# Side-chain swaps in a nanobody against CarH

The target is CarH, an HTH-type transcriptional repressor from Myxococcus xanthus. The site is largely helical, with contributions from strands and loops, and it mixes charged and hydrophobic side chains.

Target sequence: MAERTYRINIAAELAGVRVELIRAWERRYGVLTPRRTPAGYRAYTDRDVAVLKQLKRLTDEGVAISEAAKLLPQLMEGLEAEVAGRGASQDARPHAETWRESMLAATQAYDQPRVSDVLDEVLAALPPLKAFDEVLAPLLCDVGERWESGTLTVAQEHLVSQMVRARLVSLLHAAPLGRHRHGVLACFPEEEHEMGLLGAALRLRHLGVRVTLLGQRVPAEDLGRAVLALRPDFVGLSTVASRSAEDFEDTLTRLRQALPRGLPVWVGGAAARSHQAVCERLAVHVFQGEEDWDRLAGT

Starting nanobody (VHH): QLQLVESGGGLVQPGGSLRLSCAASGFDFSNYAMSWVRQPHGKGLEYIADISHKSGKTIYSDSVKGRFTISRDNAKNTLYLQMNSLKPEDTAMYYCARDMQYYYRGASDHKGQGTQVTVSS

Modelled complex:
Amino acid sequence: MAERTYRINIAAELAGVRVELIRAWERRYGVLTPRRTPAGYRAYTDRDVAVLKQLKRLTDEGVAISEAAKLLPQLMEGLEAEVAGRGASQDARPHAETWRESMLAATQAYDQPRVSDVLDEVLAALPPLKAFDEVLAPLLCDVGERWESGTLTVAQEHLVSQMVRARLVSLLHAAPLGRHRHGVLACFPEEEHEMGLLGAALRLRHLGVRVTLLGQRVPAEDLGRAVLALRPDFVGLSTVASRSAEDFEDTLTRLRQALPRGLPVWVGGAAARSHQAVCERLAVHVFQGEEDWDRLAGT
Amino acid sequence: QLQLVESGGGLVQPGGSLRLSCAASGFDFSNYAMSWVRQPHGKGLEYIADISHKSGKTIYSDSVKGRFTISRDNAKNTLYLQMNSLKPEDTAMYYCARDMQYYYRGASDHKGQGTQVTVSS
């Protein structure tokens, strides 16, 4: 009945994690406590290898090791429960729609502790990009629509959007810095909606791209000065708010003129998609889909 | 499981009309904005229309504004695209997609198999 164990080099090979990284994770974060053999070697179990695989997956997805360590107990419990429950015909974890419904109901009730609890559950259960794509972004869209239609107040909208923003900023700070290609990201002048830009930054960092995030309301001249200093491989712009074709063209013309002619410029967001012909005339790429991430990241 | 099934494509003469439908299942359709995108042969995806989930607000690309009308029926989990005054430039594979307005994310992970529209004499 002895549990199968591995020496550190075999555990490293099985998990795809370098030996020195395993040692650093043990020492600094206490995520593993392997026993020692009588000969003095560390002995890693199959569970220890599974822990290492999860930590590698999360850190490859851009989660800082300190945050990955916090998520680990729930992820390991969830994986074990999911495997055990697969033949039982019932899900052990809520669907993304259930989480969004719970957060919306809590938002309507001004129940900030409940919104926080559900957010923590989502981020414990899903990788950062999947949490953004399947839960957080759809929730923010729904909240924005309900606020516009009058079925949520400004205070309700602010409560949930502030909490989600704080979590996204934390995830971004935890993401890898990136060492491949360099992108400068900014919103259009007078654009206040930054959530899409934060999501793009998070995605690019997970693809290994170095990102300089300038954020909201960046004037064209200031963007031009930053680009001259930084010499990035590309610029990514975000624009969400509805604009007339004339206003969009005037603004994009000023932005394009402030930037070097040969520098790739990408634009995303709903307003950009509405004015694709303008973007084409100005030699600006409109972000359209998943294959564009590879082009933008240079992979 | 998310499913989007487009239908109603076909061959039509210039100046003609077609109505596309998209049947949605596997998610709460009424809580998502929805989009139509198209891909001309040998080209990238082109976003053409968007509709909000509750308010029915619509946004169109400049290339189709005034000719195409997006609509939805939340009770039937169905998205529609009425295409009028069709031009040869409208020839493409048309996809229905769940919209992600706050994110640099297109239709590729959240679209159906598509329906072909060919505008030719």

Numbering is sequential along each chain and follows no antibody scheme. Every structure and effect here comes from a prediction model, and none is measured.

## Step 1: K57H and M100N

Upon swapping in K57H and M100N, the complex is predicted to form about as readily as with the starting binder. Binder Lys57 originally makes a salt bridge with target Glu148, and binder Met100 rests against target Pro138. The variant cannot be placed reliably, so its contacts offer no explanation. The start remains the running best.

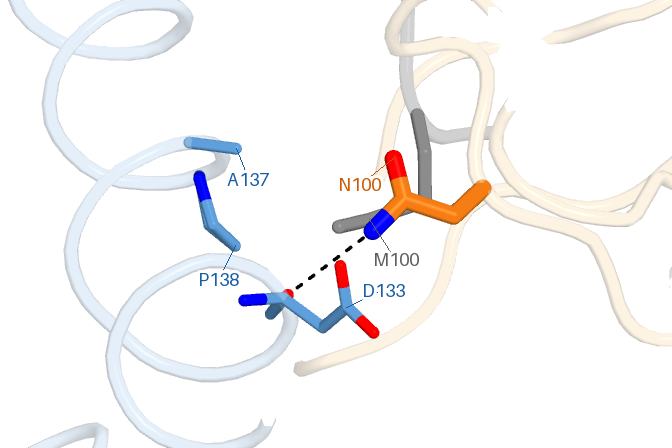
M100N beside target Asp133, Ala137 and Pro138, with the old side chain gray, the new one orange and target residues blue. Dashes in these pictures mark polar contacts in a single prediction; the text counts only contacts that most of the models share.

## Step 2: K54S and M100L

As long as K54S and M100L are included, the binder is expected to track the running best closely. Serine removes a positive charge near target Arg146, and leucine keeps binder position 100 hydrophobic. The pose is again too uncertain to interpret, and neither swap is kept.

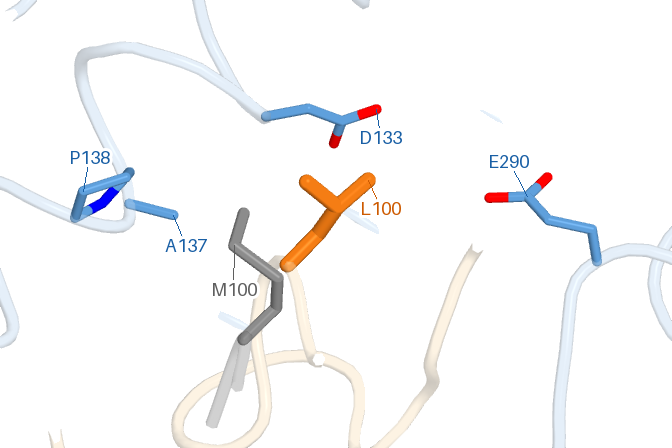
M100L with target Asp133, Ala137, Pro138 and Glu290.

## Step 3: R105H and A107T

The predicted consequence of R105H and A107T is greatly strengthened binding. Binder Arg105 pairs with target Asp133 but also lies near the target's positive Arg203. In a shifted pose, the histidine nestles among target Phe132, Gly199, Phe287 and Trp293 and hydrogen-bonds to the Gly196 backbone. Binder Thr107, like the alanine, only grazes the surface.

A compact, mostly neutral ring plausibly suits this aromatic patch better than a long cation, though neither swap is tested alone. Both are carried forward.

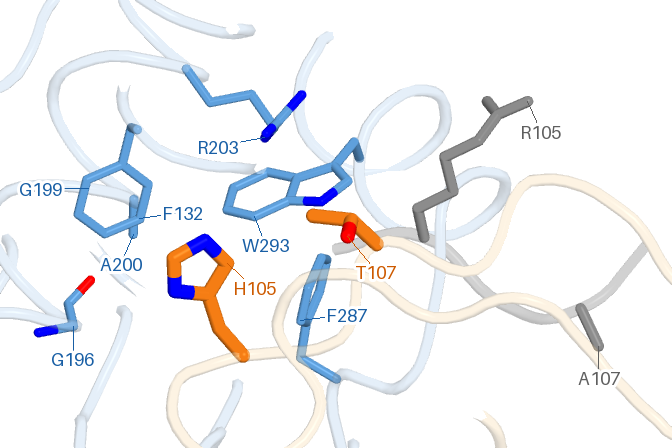
R105H and A107T near target Phe132, Arg203, Phe287 and Trp293, with the old binder laid onto the new pose.

## Step 4: G106H and T107L

Our model estimates that G106H and T107L sharply diminish binding. Binder Gly106 only brushes the target, whereas the histidine hydrogen-bonds to target Glu290; the leucine just reaches target Gln288. The binder sits differently, perhaps because the added bulk does not fit the previous arrangement. Both swaps are dropped.

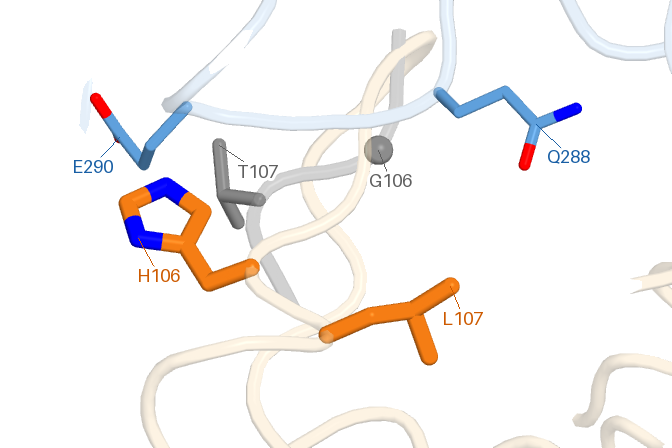
G106H and T107L beside target Gln288 and Glu290, with the old binder laid onto the new pose.

## Step 5: T107S and D109Y

With T107S and D109Y, the modelled complex forms far less readily. Binder position 107 stays peripheral, while position 109 trades a glancing contact with target Glu290 for a hydrogen bond to target Arg273. The pose shifts, and binder Asp50 loses its salbridge partner, that same arginine. This loss may contribute, and the pair is set aside.

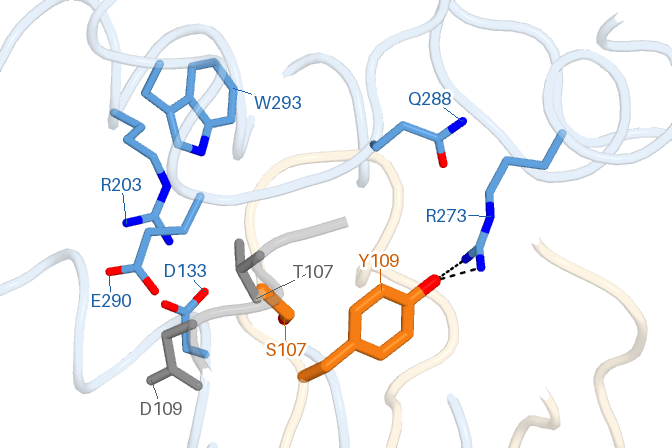
T107S and D109Y with target Asp133, Arg273 and Glu290.

## Step 6: H105N and T107S

With H105N and T107S included, the binder is predicted to underperform the running best, though with some doubt. The aromatic contacts of binder His105 give way to asparagine lying against target Arg273. In the shifted pose, binder Ser107 comes closer than the threonine and hydrogen-bonds to target Trp293, which may not repay the lost ring packing. Neither swap is kept.

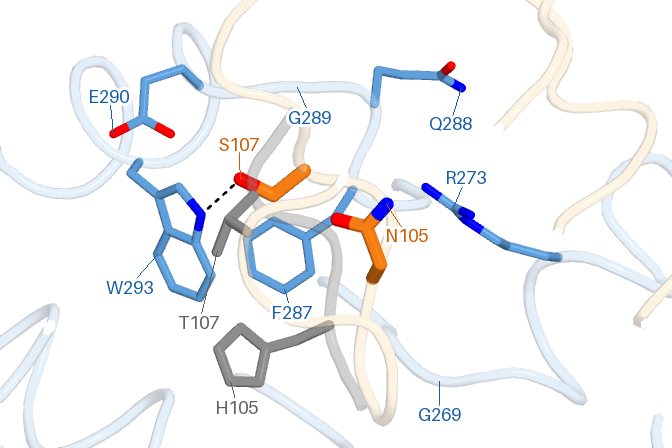
H105N and T107S with target Arg273, Phe287, Gly289 and Trp293.

## Step 7: Q101Y and T107G

The computed consequence of Q101Y and T107G is strengthened binding. Binder Tyr101 retains the glutamine's packing against target Phe132 and Asp133, but hydrogen-bonds to target Arg203 in place of Asp133. Binder Gly107 still only skims the surface. The larger ring may cover the site better, or glycine may ease the loop's turn; their effects cannot be separated. Both join the running best.

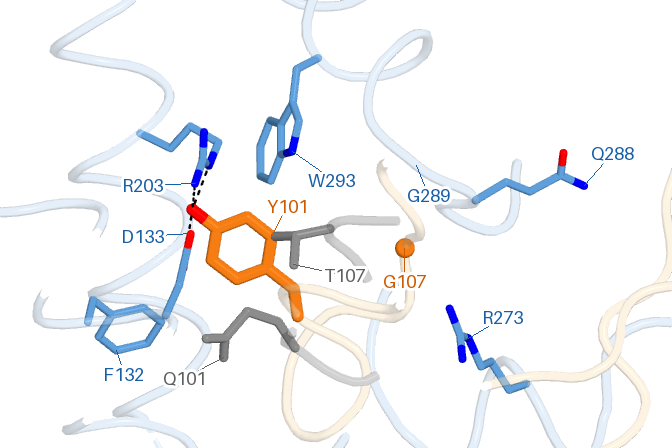
Q101Y and T107G with target Phe132, Asp133, Arg203 and Gln288.

## Step 8: H53N

Our model estimates that H53N leaves binding essentially unchanged. Binder His53 leans on target Pro138, whereas the asparagine only brushes target Pro138, Cys141 and Glu145 as the pose shifts. The ring appears dispensable, but the swap is not kept.

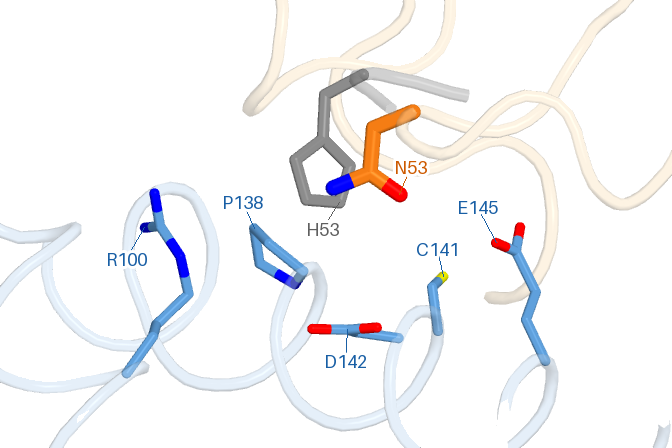
H53N beside target Pro138, Cys141 and Glu145.

## Step 9: Y103F

Upon making Y103F, the complex is predicted to form about as readily. Binder Tyr103 lies against target Cys141. In a shifted pose, phenylalanine instead enters a pocket lined by target Leu197, Ala200, Leu237, Ser238, Gly268 and Phe287, and adds backbone hydrogen bonds. Losses elsewhere, including the salt bridge from binder Asp50 to target Arg273, may offset that burial. The running best is unchanged.

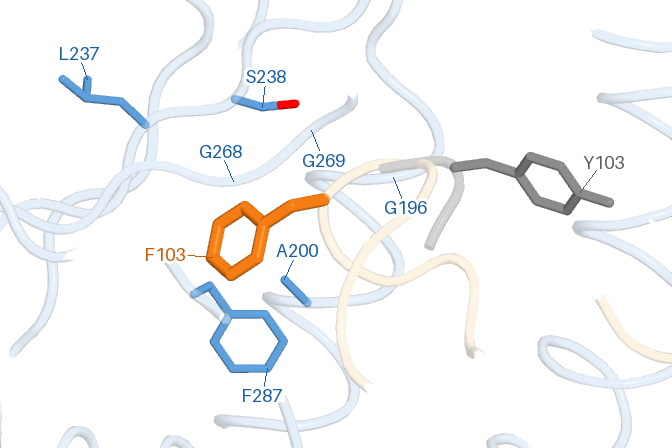
Y103F among target Ala200, Leu237, Ser238 and Phe287, with the old binder laid onto the new pose.

## Step 10: G107N

As long as it carries G107N, the binder is expected to underperform the running best. Where glycine makes only faint contact, asparagine hydrogen-bonds to target Arg273 and the backbone of target Gln288. However, the pose moves, and binder Tyr32 loses its hydrogen bond to target Glu134. Accommodating the side chain may cost more than its bonds return, and glycine stays.

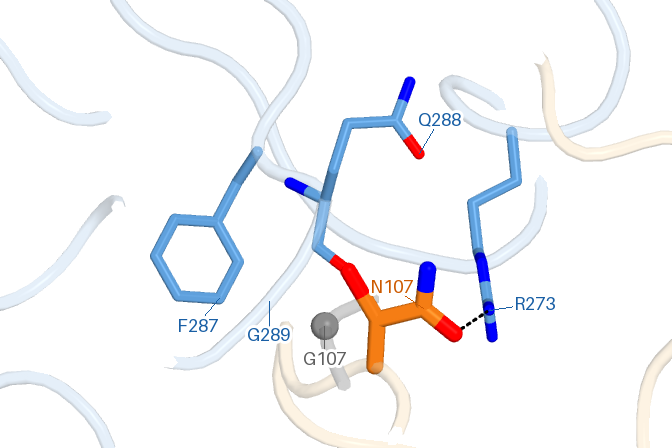
G107N with target Arg273, Phe287, Gln288 and Gly289.

## Step 11: Y103W

The predicted consequence of Y103W is stronger binding. The pose shifts, and binder residue 103 leaves target Cys141 for the pocket of target Ala200, Gly236, Leu237, Ser238, Gly268, Phe287 and Trp293. Binder Tyr101 takes over the cysteine contact. Phenylalanine reaches much the same pocket without a net gain, so the larger indole probably fills it better. This variant becomes the running best.

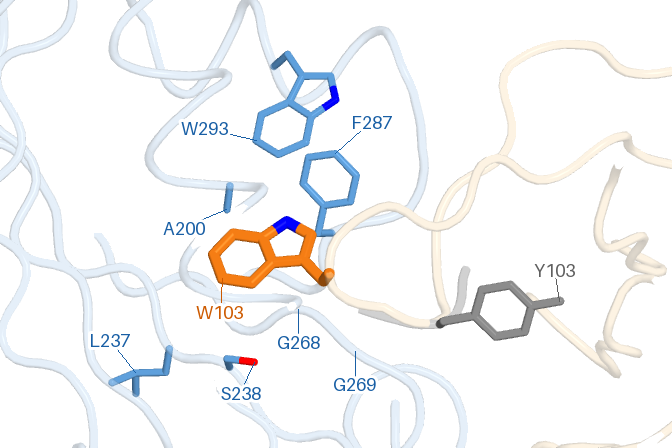
Y103W among target Ala200, Leu237, Phe287 and Trp293, with the old binder laid onto the new pose.

## Step 12: Y104G

Our model estimates that Y104G makes little difference to binding. Binder Tyr104 covers target Leu140, Cys141 and Val240 and hydrogen-bonds to the Leu140 backbone, while glycine scarcely meets target Gly196 and Val240. The local contacts do not explain why so much can be lost so cheaply. The running best keeps its tyrosine.

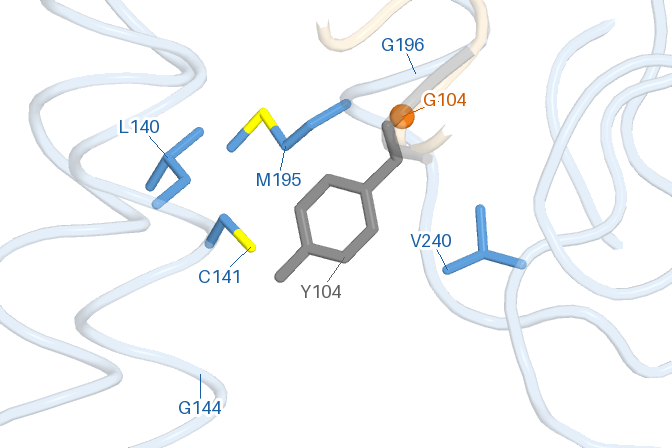
Y104G beside target Leu140, Cys141, Gly196 and Val240.

## Step 13: K57H and Y104V

Upon introducing K57H and Y104V, the modelled complex forms less readily. Binder His57 keeps the lysine's contact with target Glu145 and adds hydrogen bonds to it and to target Glu148. Binder Val104 loses the tyrosine's packing, and the salt bridge from binder Asp99 to target Arg273 breaks.

Since glycine is tolerated at 104, losing the ring is an insufficient explanation. Branched valine might strain the loop, but the histidine could also contribute. Both swaps are dropped.

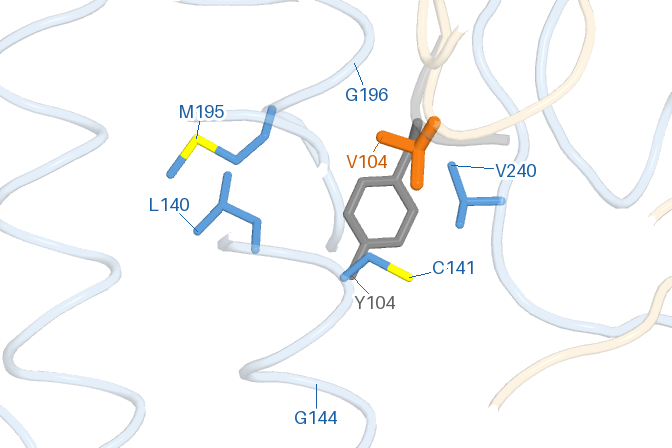
Y104V beside target Leu140, Cys141, Gly196 and Val240.

## Step 14: Y104R and G107Q

With Y104R and G107Q included, the binder is predicted to fall far behind the running best. Binder Arg104 leaves the tyrosine's patch and lies against target Ala270 and Arg273, bringing like charges together. Binder Gln107 replaces glycine's light contacts with a hydrogen bond to target Glu290. Repulsion, added bulk in the loop or both could be responsible, and neither swap is kept.

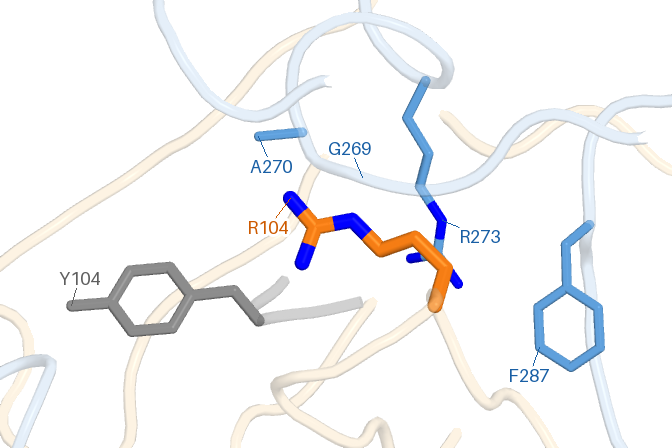
Y104R near target Ala270, Arg273 and Phe287, with the old binder laid onto the new pose.

## The overall best: Q101Y, Y103W, R105H and A107G

The design from step 11 ranks highest, with predicted binding far stronger than the start's.

Final sequence: QLQLVESGGGLVQPGGSLRLSCAASGFDFSNYAMSWVRQPHGKGLEYIADISHKSGKTIYSDSVKGRFTISRDNAKNTLYLQMNSLKPEDTAMYYCARDMYYWYHGGSDHKGQGTQVTVSS

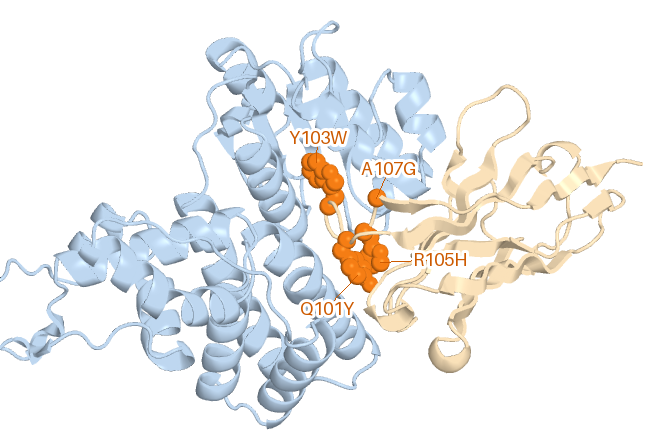
The whole final complex, with the target pale blue, the binder pale orange and the side chains that differ from the start as orange spheres.

## What CarH wants from a binder

The predictions favor an aromatic run across binder positions 101 to 105. The clearest preference is for tryptophan at 103, in the pocket around target Ala200, Leu237, Phe287 and Trp293. Beside it, binder Tyr101 covers target Ala137, Pro138 and Cys141, and binder Tyr102 meets target Arg203, Phe287, Glu290 and Trp293. Binder His105 ends up against target Ala270, away from its earlier aromatic patch. The support for binder Tyr101 and His105 comes only from paired swaps.

Polar contacts surround this core: binder Asp99 pairs with target Arg273, binder Lys54 with target Glu97, and binder Asp62 hydrogen-bonds to target Ser274 and His275. Binder position 53 tolerates asparagine, and 104 tolerates glycine.

The predictions also favor keeping binder positions 106 and 107 small, as glycines. They disfavor asparagine at 107 and the combinations that put valine or arginine at 104 or tyrosine at 109. Several of those variants gain hydrogen bonds and still rank lower, so a new contact has to be weighed against what the rest of the interface gives up.